Designing a minibinder against a BON domain-containing protein

A tyrosine on one of the target's strands is the landmark of this site, with lysines and an arginine on the strands around it and a helix alongside. The target is a BON domain-containing protein from Burkholderiaceae, possibly just one domain of it, and the binder is a helical protein of 83 residues. Nothing here is assayed: all structures and effects on binding are model predictions.

Target sequence: MSIRALKVCVGTLVLATTFGVWAQGGGEPISPEAASALVASKAKDKQLASDVTAAVTGAGVNGSKLKVRTYHGVVTLKGSVPSADQVQAASTAAANVQGVTAVKNKLSVRK

Starting binder: SLEAIIDTLMDELFDVDDDDLIEFFSDKLYYLRYAAEYAPSERSRKRIVRRLKRVLRRMMKKLGKKDPNLARAIRRAMRILNN

Backbone model:
């Protein structure tokens, strides 16, 4: 890791972490290493949720009421889809996305 | 470990049928998860445990009747944290 890249990461993460702690009612500031890991983990979870949403809709699932939450590779599918077939298709499509370690399917069928 | 306790609680929290409370509590748990992993001292870990217990009591109050699986996970976590 270059010295220039390290300086940028530390500066950016300190500001983001301090604001995040303040905005979310946190307490004592965390270290630059912890802040960097937090930001990276949230970004990875956000990207995985986006990838899962794309895979699920690409499999023909109507995602207008689909909610995808991710944490450390575990995907939770919530909301509703129009049919039981789409519930199963969503679970299958999500499980095939790189980075997914488990799928928790909480979808319901809507009309 | 403290990190494993938080990871289990996060997974159970996402099953709850209340997106606003999920967002509110997941932000607090996410922060504490990384604060715990990089805690520089035992004093810092003790402060994190105190804050985690406070978050868990609030989660139990707001969500405990609504989601029995989450309530059980919180009680288990509190037993571990109190030992």
């Amino acid at each position: 890791m270059s010295i220039r890249a390290l300086k940028v990461c530390v500066g950016t993460l300190v500001l983001a972490t301090t604001f995040g702690v303040w905005a979310q009612g946190g307490g004592e500031p965390i270290s630059p290493e912890a802040a960097s890991a937090l930001v990276a983990s949230k970004a990875k979870d956000k990207q995985l949720a986006s990838d899962v949403t794309a895979a699920v809709t690409g499999a023909g699932v109507n995602g207008s009421k689909l909610k995808v939450r991710t944490y450390h590779g575990v995907v939770t599918l919530k909301g509703s889809v129009p049919s039981a077939d789409q519930v199963q298709a969503a679970s299958t499509a999500a499980a095939n996305v790189q980075g997914v370690t488990a799928v928790k399917n909480k979808l319901s069928v809507r009309k | 470990s403290l990190e494993a306790i938080i990871d289990t609680l996060m997974d159970e929290l996402f099953d709850v049928d209340d997106d606003d409370l999920i967002e509110f509590f997941s932000d607090k748990l996410y922060y504490l998860r990384y604060a715990a992993e990089y805690a520089p001292s035992e004093r810092s870990r003790k402060r994190i445990v105190r804050r985690l217990k406070r978050v868990l009591r609030r989660m139990m109050k707001k969500l405990g009747k609504k989601d029995p699986n989450l309530a059980r996970a919180i009680r288990r976590a509190m037993r571990i944290l109190n030992n």

That landmark is the target's Tyr71. The binder's first helix lies against it, the second runs from the target's strands to its helix, and the third reaches a loop around target Glu28. Each variant is built on and compared with the reference, the best design so far.

We begin with Arg47Asn in the binder's third helix, where the arginine lies against target Glu28 in a salt bridge. Predicted affinity holds steady. The asparagine only grazes Glu28, which suggests that the bridge contributes little.

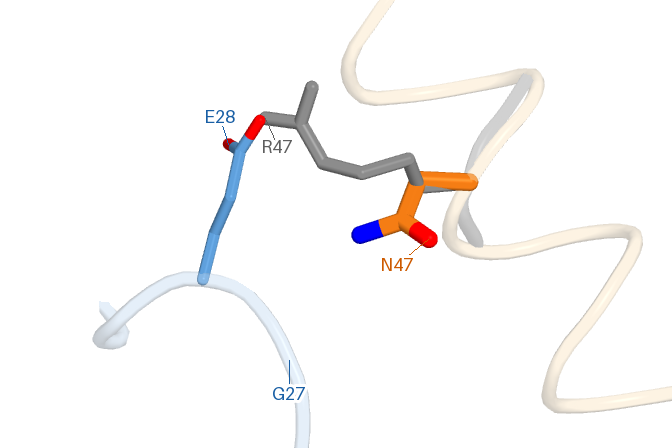
Arg47Asn near target Gly27 and Glu28, with the old side chain gray, the new one orange and the target's residues blue. Here and below, any dashes link polar atoms that lie close in one sampled model; the discussion ignores those that don't recur across predictions.

Phe14Tyr adds a hydroxyl to a first-helix ring that rests on target Arg69, Thr70 and Tyr71, while its backbone hydrogen-bonds to Lys78. The binder is expected to bind more tightly, and this becomes the reference. The tyrosine keeps the same partners, and binder Tyr30 loses its hydrogen bonds to target Ser41. A hydroxyl may suit these polar surroundings, but no new contact explains the gain.

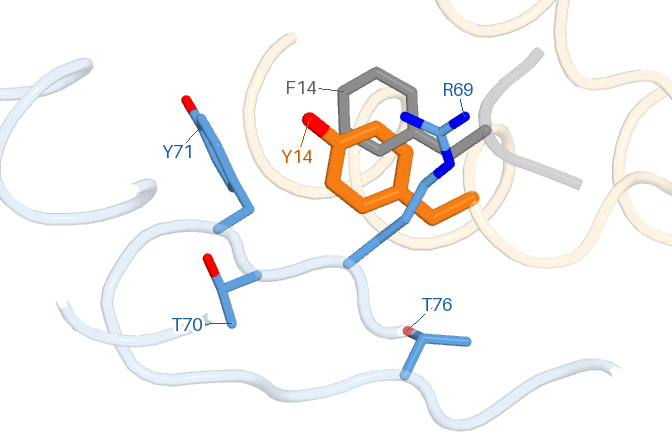
Phe14Tyr with target Arg69, Thr70, Tyr71 and Thr76.

Tyr30Leu alters a second-helix residue that sits against target Leu38, Lys42 and Tyr71 and hydrogen-bonds to Asp45. The mutation lowers predicted affinity. Leucine still meets Lys42 and Tyr71 but loses Leu38 and Asp45, and the salt bridge from binder Glu23 to target Arg69 also goes. It is probably too short to span the site as tyrosine does.

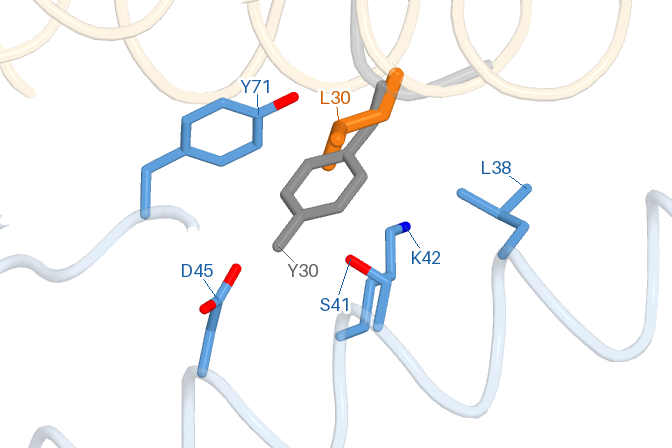
Tyr30Leu with target Leu38, Lys42, Asp45 and Tyr71.

Tyr30Ser replaces the same ring, wedged between the target's helix and Tyr71, with a small polar side chain. The modelled interaction is greatly weakened. Serine hardly reaches Leu38 and Lys42, the Glu23 bridge is again lost, and binder Asp19 no longer leans on target Lys67. A hydroxyl seems of little use without the ring that positions it.

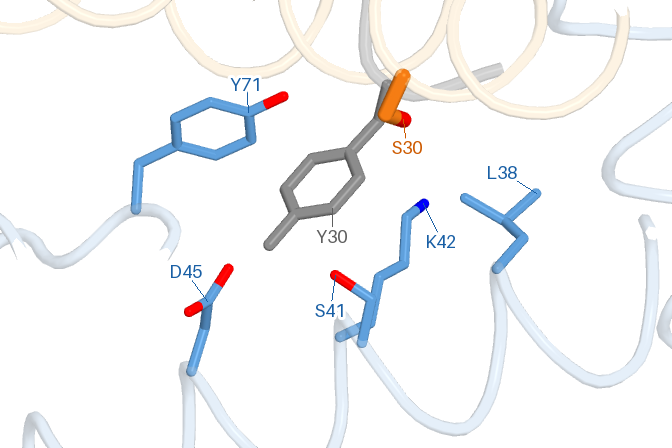
Tyr30Ser among target Leu38, Lys42, Asp45 and Tyr71.

Tyr30Phe removes only the hydroxyl, the group that bonds to target Asp45. The predicted result is weaker binding. The ring still contacts Lys42 and Tyr71, and meets Ser41 in place of Leu38. The missing hydrogen bond is the simplest explanation, though the altered packing may contribute.

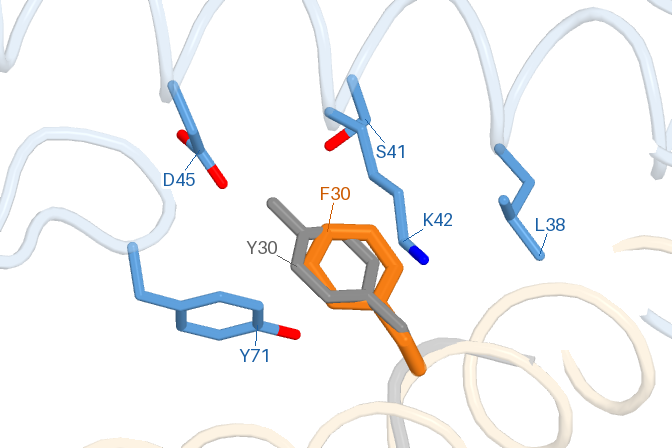
Tyr30Phe beside target Ser41, Lys42, Asp45 and Tyr71.

Pro40Phe falls in the loop after the binder's second helix, where the proline has no lasting contact with the target. Computed affinity falls. Phenylalanine finds no steady partner either, and Tyr30 regains its bonds to target Ser41. The contacts do not account for the loss; perhaps proline helps shape the turn.

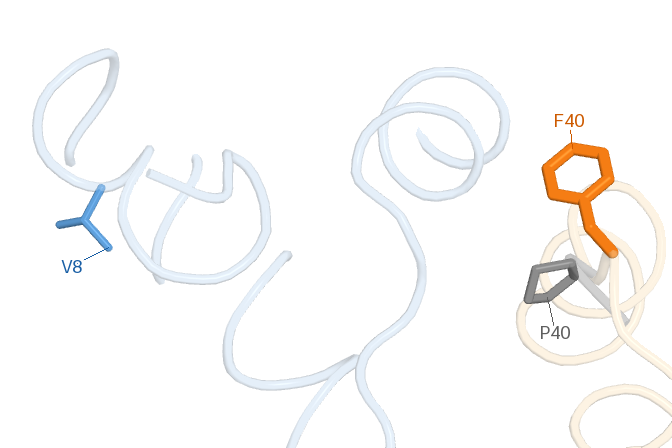
Pro40Phe shown with target Val8.

Tyr30Asp puts a negative charge where the tyrosine touches target Leu38, Lys42, Tyr71 and Asp45. The binder is expected to bind far less tightly. Aspartate contacts Leu38 and forms a salt bridge with Lys42, but loses Tyr71 and Asp45. The charge pair apparently cannot repay the lost ring, and nearby Asp45 may repel the new carboxylate.

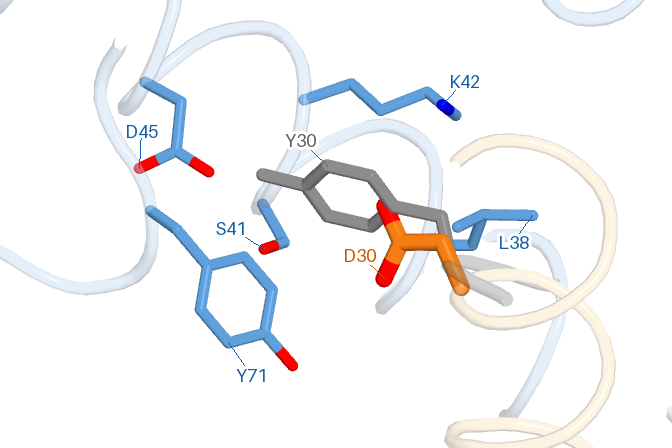
Tyr30Asp with target Leu38, Lys42, Asp45 and Tyr71.

Tyr14Glu places an acid where the binder's ring covers target Arg69, Thr70 and Tyr71. This sharply reduces predicted affinity. Glutamate bridges to Arg69 and keeps the backbone bond to Lys78, but leaves Thr70 and Tyr71, while binder Asp19 switches its bridge from Arg69 to Lys78. The likely problem is trading a broad aromatic surface for a partner that was already engaged.

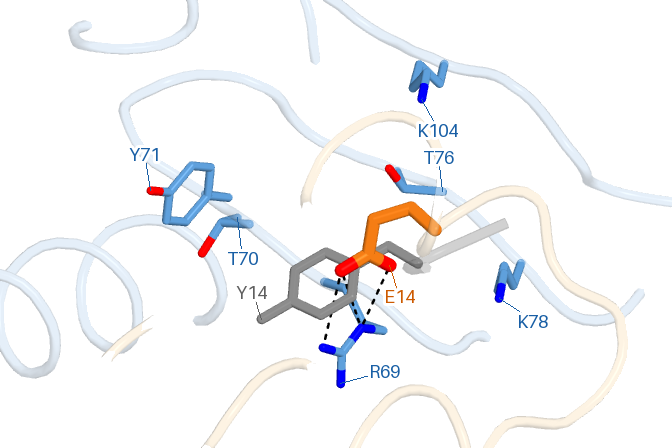
Tyr14Glu with target Arg69, Thr70, Tyr71 and Lys78.

Arg47Gln takes the charge off the binder's side of the salt bridge to target Glu28. The modelled interaction is preserved, and the reference stays. Like asparagine, glutamine makes only glancing contact with Glu28, so this peripheral bridge again looks dispensable.

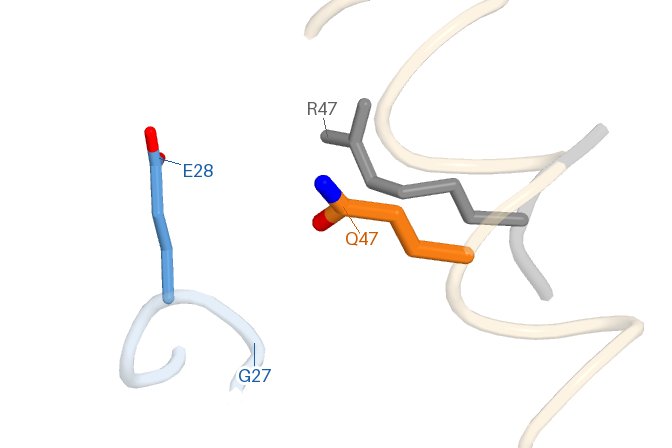
Arg47Gln near target Gly27 and Glu28.

Asp27Glu lengthens a second-helix acid that pairs with target Lys42. Predicted binding is essentially unaltered, so the aspartate stays. Glutamate makes the same bridge, presumably because the flexible lysine accommodates either length. Tyr30's bonds to target Ser41 also return, but they come and go across variants without tracking the outcome.

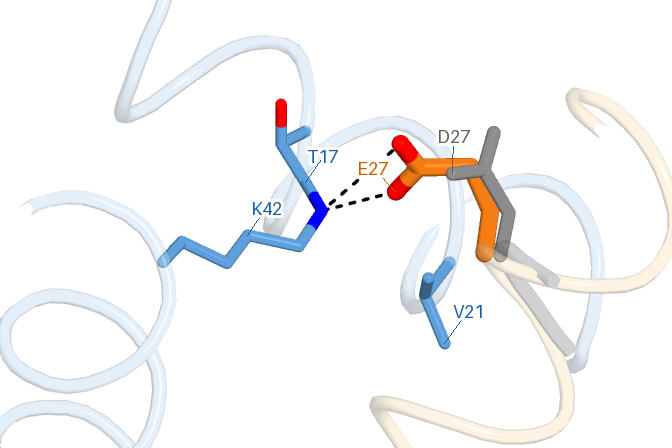
Asp27Glu with target Thr17, Val21 and Lys42.

Ile48Tyr enlarges a third-helix residue that only brushes target Glu28. Computed affinity drops. The tyrosine does no more than skim Glu28 and Ile30, while binder Tyr31 loses its hydrogen bond to the Glu28 backbone. The added bulk may disturb this edge of the interface without gaining useful surface.

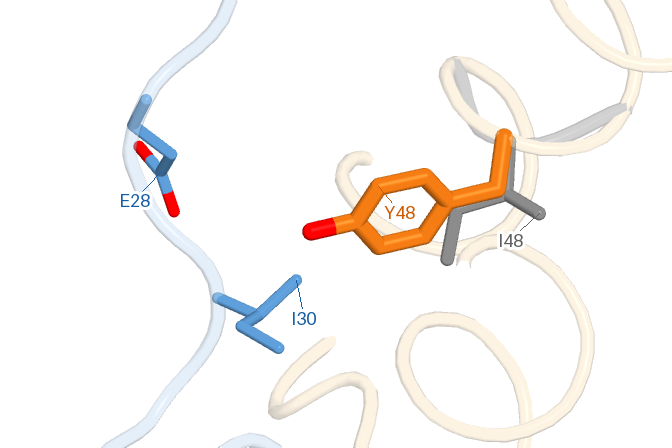
Ile48Tyr near target Glu28 and Ile30, with the old binder laid onto the new pose.

Asp19His changes a second-helix acid that leans on target Lys67 and forms salt bridges with both Lys67 and Arg69. The binder is expected to bind much less tightly. Histidine manages only a hydrogen bond to Arg69, and binder Glu23 loses its bridge to that arginine as well. A largely neutral ring seems a poor substitute for a carboxylate amid so much positive charge.

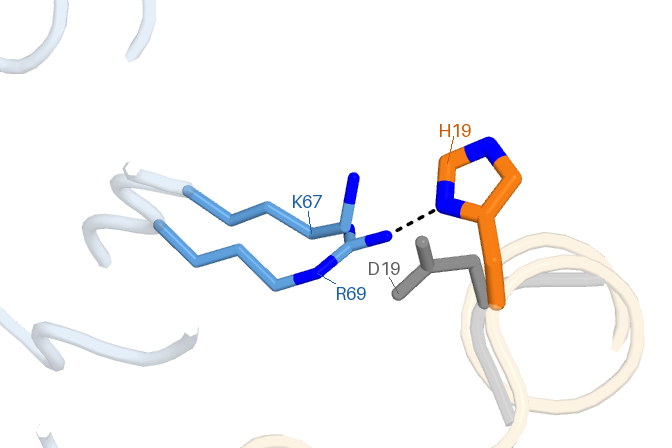
Asp19His with target Lys67 and Arg69.

Tyr34Ile replaces a second-helix ring that lies along target Ala37, Leu38 and Ser41 and hydrogen-bonds to Ser41 and His72. The mutation is strongly affinity-reducing in the model. Isoleucine contacts target Ala34 and Leu38 but offers no hydrogen bonds. Both the ring's reach and its hydroxyl probably matter, though this variant cannot separate them.

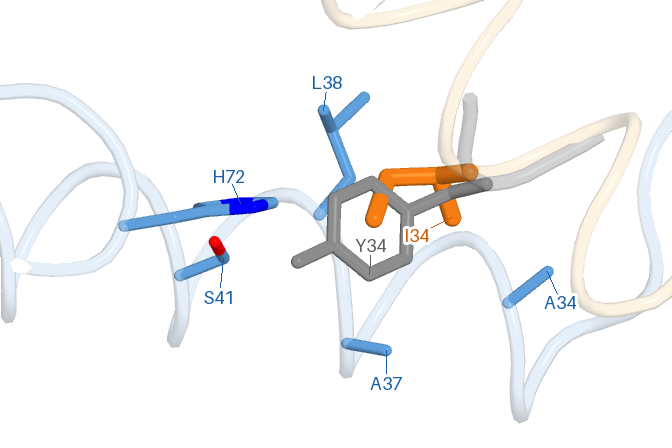
Tyr34Ile with target Ala34, Ala37, Leu38, Ser41 and His72.

Asp11Ala trims a first-helix residue whose link to target Lys104 is a backbone hydrogen bond. The predicted interaction is maintained, and the reference is unchanged. Alanine keeps that bond, as one might expect when it does not depend on the carboxylate.

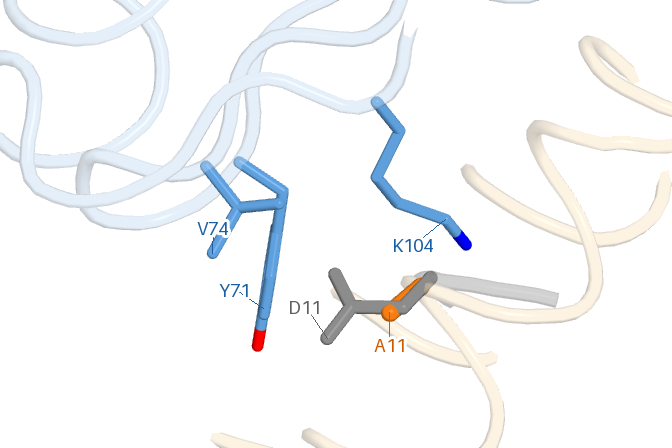
Asp11Ala near target Tyr71, Val74 and Lys104.

Asp15Glu extends an acid at the end of the binder's first helix, which bridges to target Lys104 and Lys106, lies against Lys106 and has a backbone bond to Lys78. The prediction is tighter binding, and this becomes the reference, with Tyr14 retained. Glutamate gives up the backbone bond but keeps both bridges and now lies against both lysines, which the extra methylene plausibly allows. Elsewhere, binder Asp11 exchanges its bond to Lys104 for contact with target Val74, and binder Arg51 settles against target Gly26.

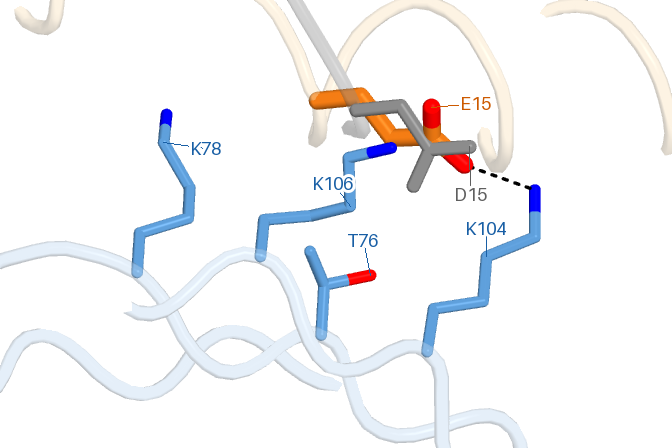
Asp15Glu with target Lys78, Lys104 and Lys106.

Tyr30Ser returns on this new background, where the tyrosine still touches target Leu38, Lys42 and Tyr71 and bonds to Asp45. Predicted affinity falls, though less steeply than before. Serine again scarcely reaches Leu38 and Lys42, and binder Arg51 shifts from target Gly26 to Glu28. The Glu23 bridge survives this time, which may soften the loss of the ring.

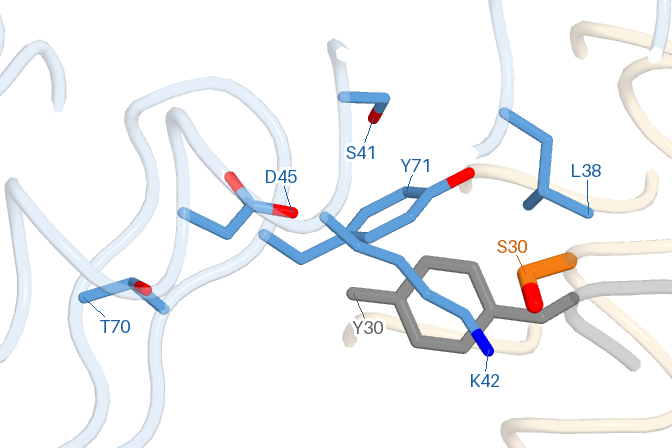
Tyr30Ser with target Leu38, Lys42, Asp45, Thr70 and Tyr71.

Asp17Gly removes a side chain from the loop between the binder's first two helices, where it has only marginal contact with target Lys78. The binder is expected to bind less tightly. Glycine's contact is just as marginal, so direct contacts do not explain the result. A looser loop, or less negative charge near the target's lysines, could be responsible.

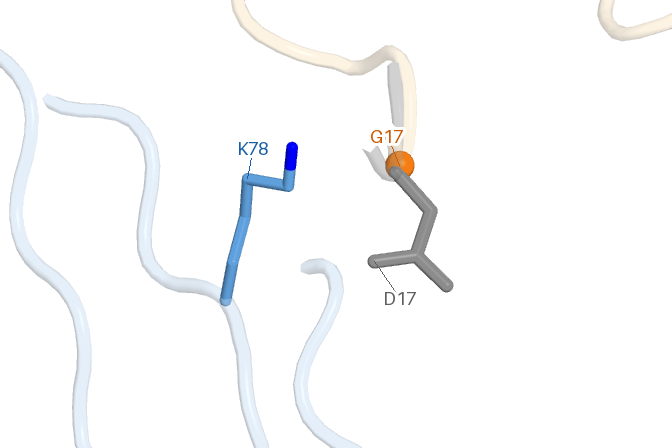
Asp17Gly near target Lys78.

Val16Ala shortens the neighbouring loop residue, which engages target Lys78 through a backbone hydrogen bond. The mutation is affinity-neutral in the model and is not carried forward. Alanine makes the same bond, so the valine side chain appears to add little.

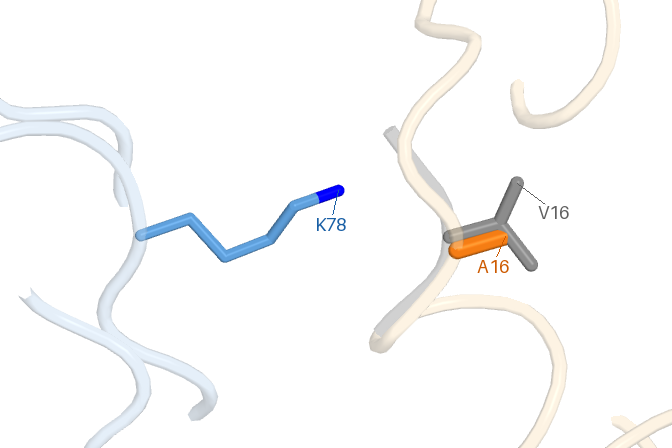
Val16Ala beside target Lys78.

Ile22Val takes one carbon from a second-helix side chain resting against target Arg69. The computed interaction is about as strong as before, and the isoleucine stays. Valine still reaches Arg69, which seems to be enough, while backbone hydrogen bonds around the end of the binder's first helix rearrange among target Arg69, Lys78 and Lys104.

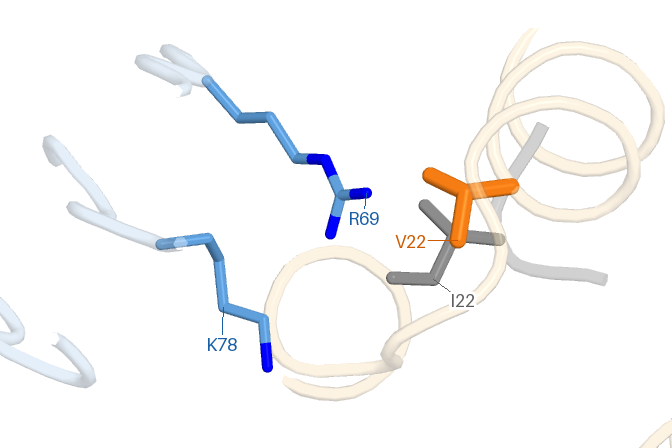
Ile22Val with target Arg69 and Lys78.

The best design overall is Phe14Tyr/Asp15Glu. It is predicted to bind far better than the starting binder, and its interface is modelled with confidence.

Final binder: SLEAIIDTLMDELYEVDDDDLIEFFSDKLYYLRYAAEYAPSERSRKRIVRRLKRVLRRMMKKLGKKDPNLARAIRRAMRILNN

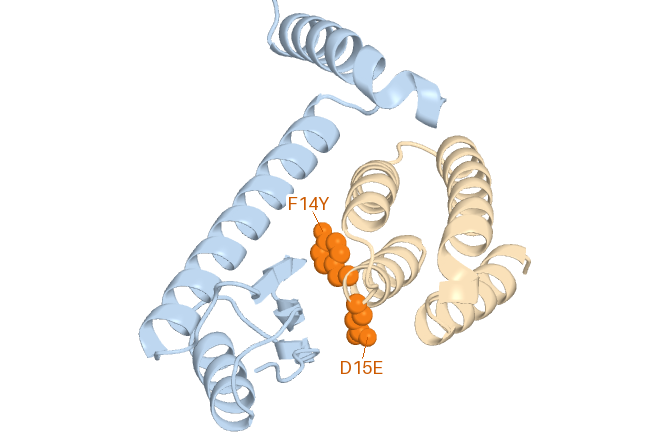
The final complex, with the target pale blue, the binder pale orange and the Phe14Tyr/Asp15Glu side chains as orange spheres.

For this target, the predictions favor tyrosines at the heart of the interface and acids facing the basic strands. Binder position 14 does best with tyrosine over target Arg69, Thr70 and Tyr71. Position 30 prefers tyrosine to every replacement tried, apparently needing a ring between the target's helix and Tyr71 and a hydroxyl for Asp45. Position 34 favors tyrosine reaching target Ser41 and His72. Among the acids, binder Asp19 should stay by target Lys67 and Arg69, glutamate beats aspartate at position 15 against Lys104 and Lys106, and either serves at position 27 opposite Lys42.

The models tolerate alanine at binder position 11 or 16, valine at 22 and a neutral amide at 47, each tried singly. They argue against trading an interface ring for a salt bridge, adding bulk at position 48, or making the loop mutations Asp17Gly and Pro40Phe, even though those residues have little or no contact with the target.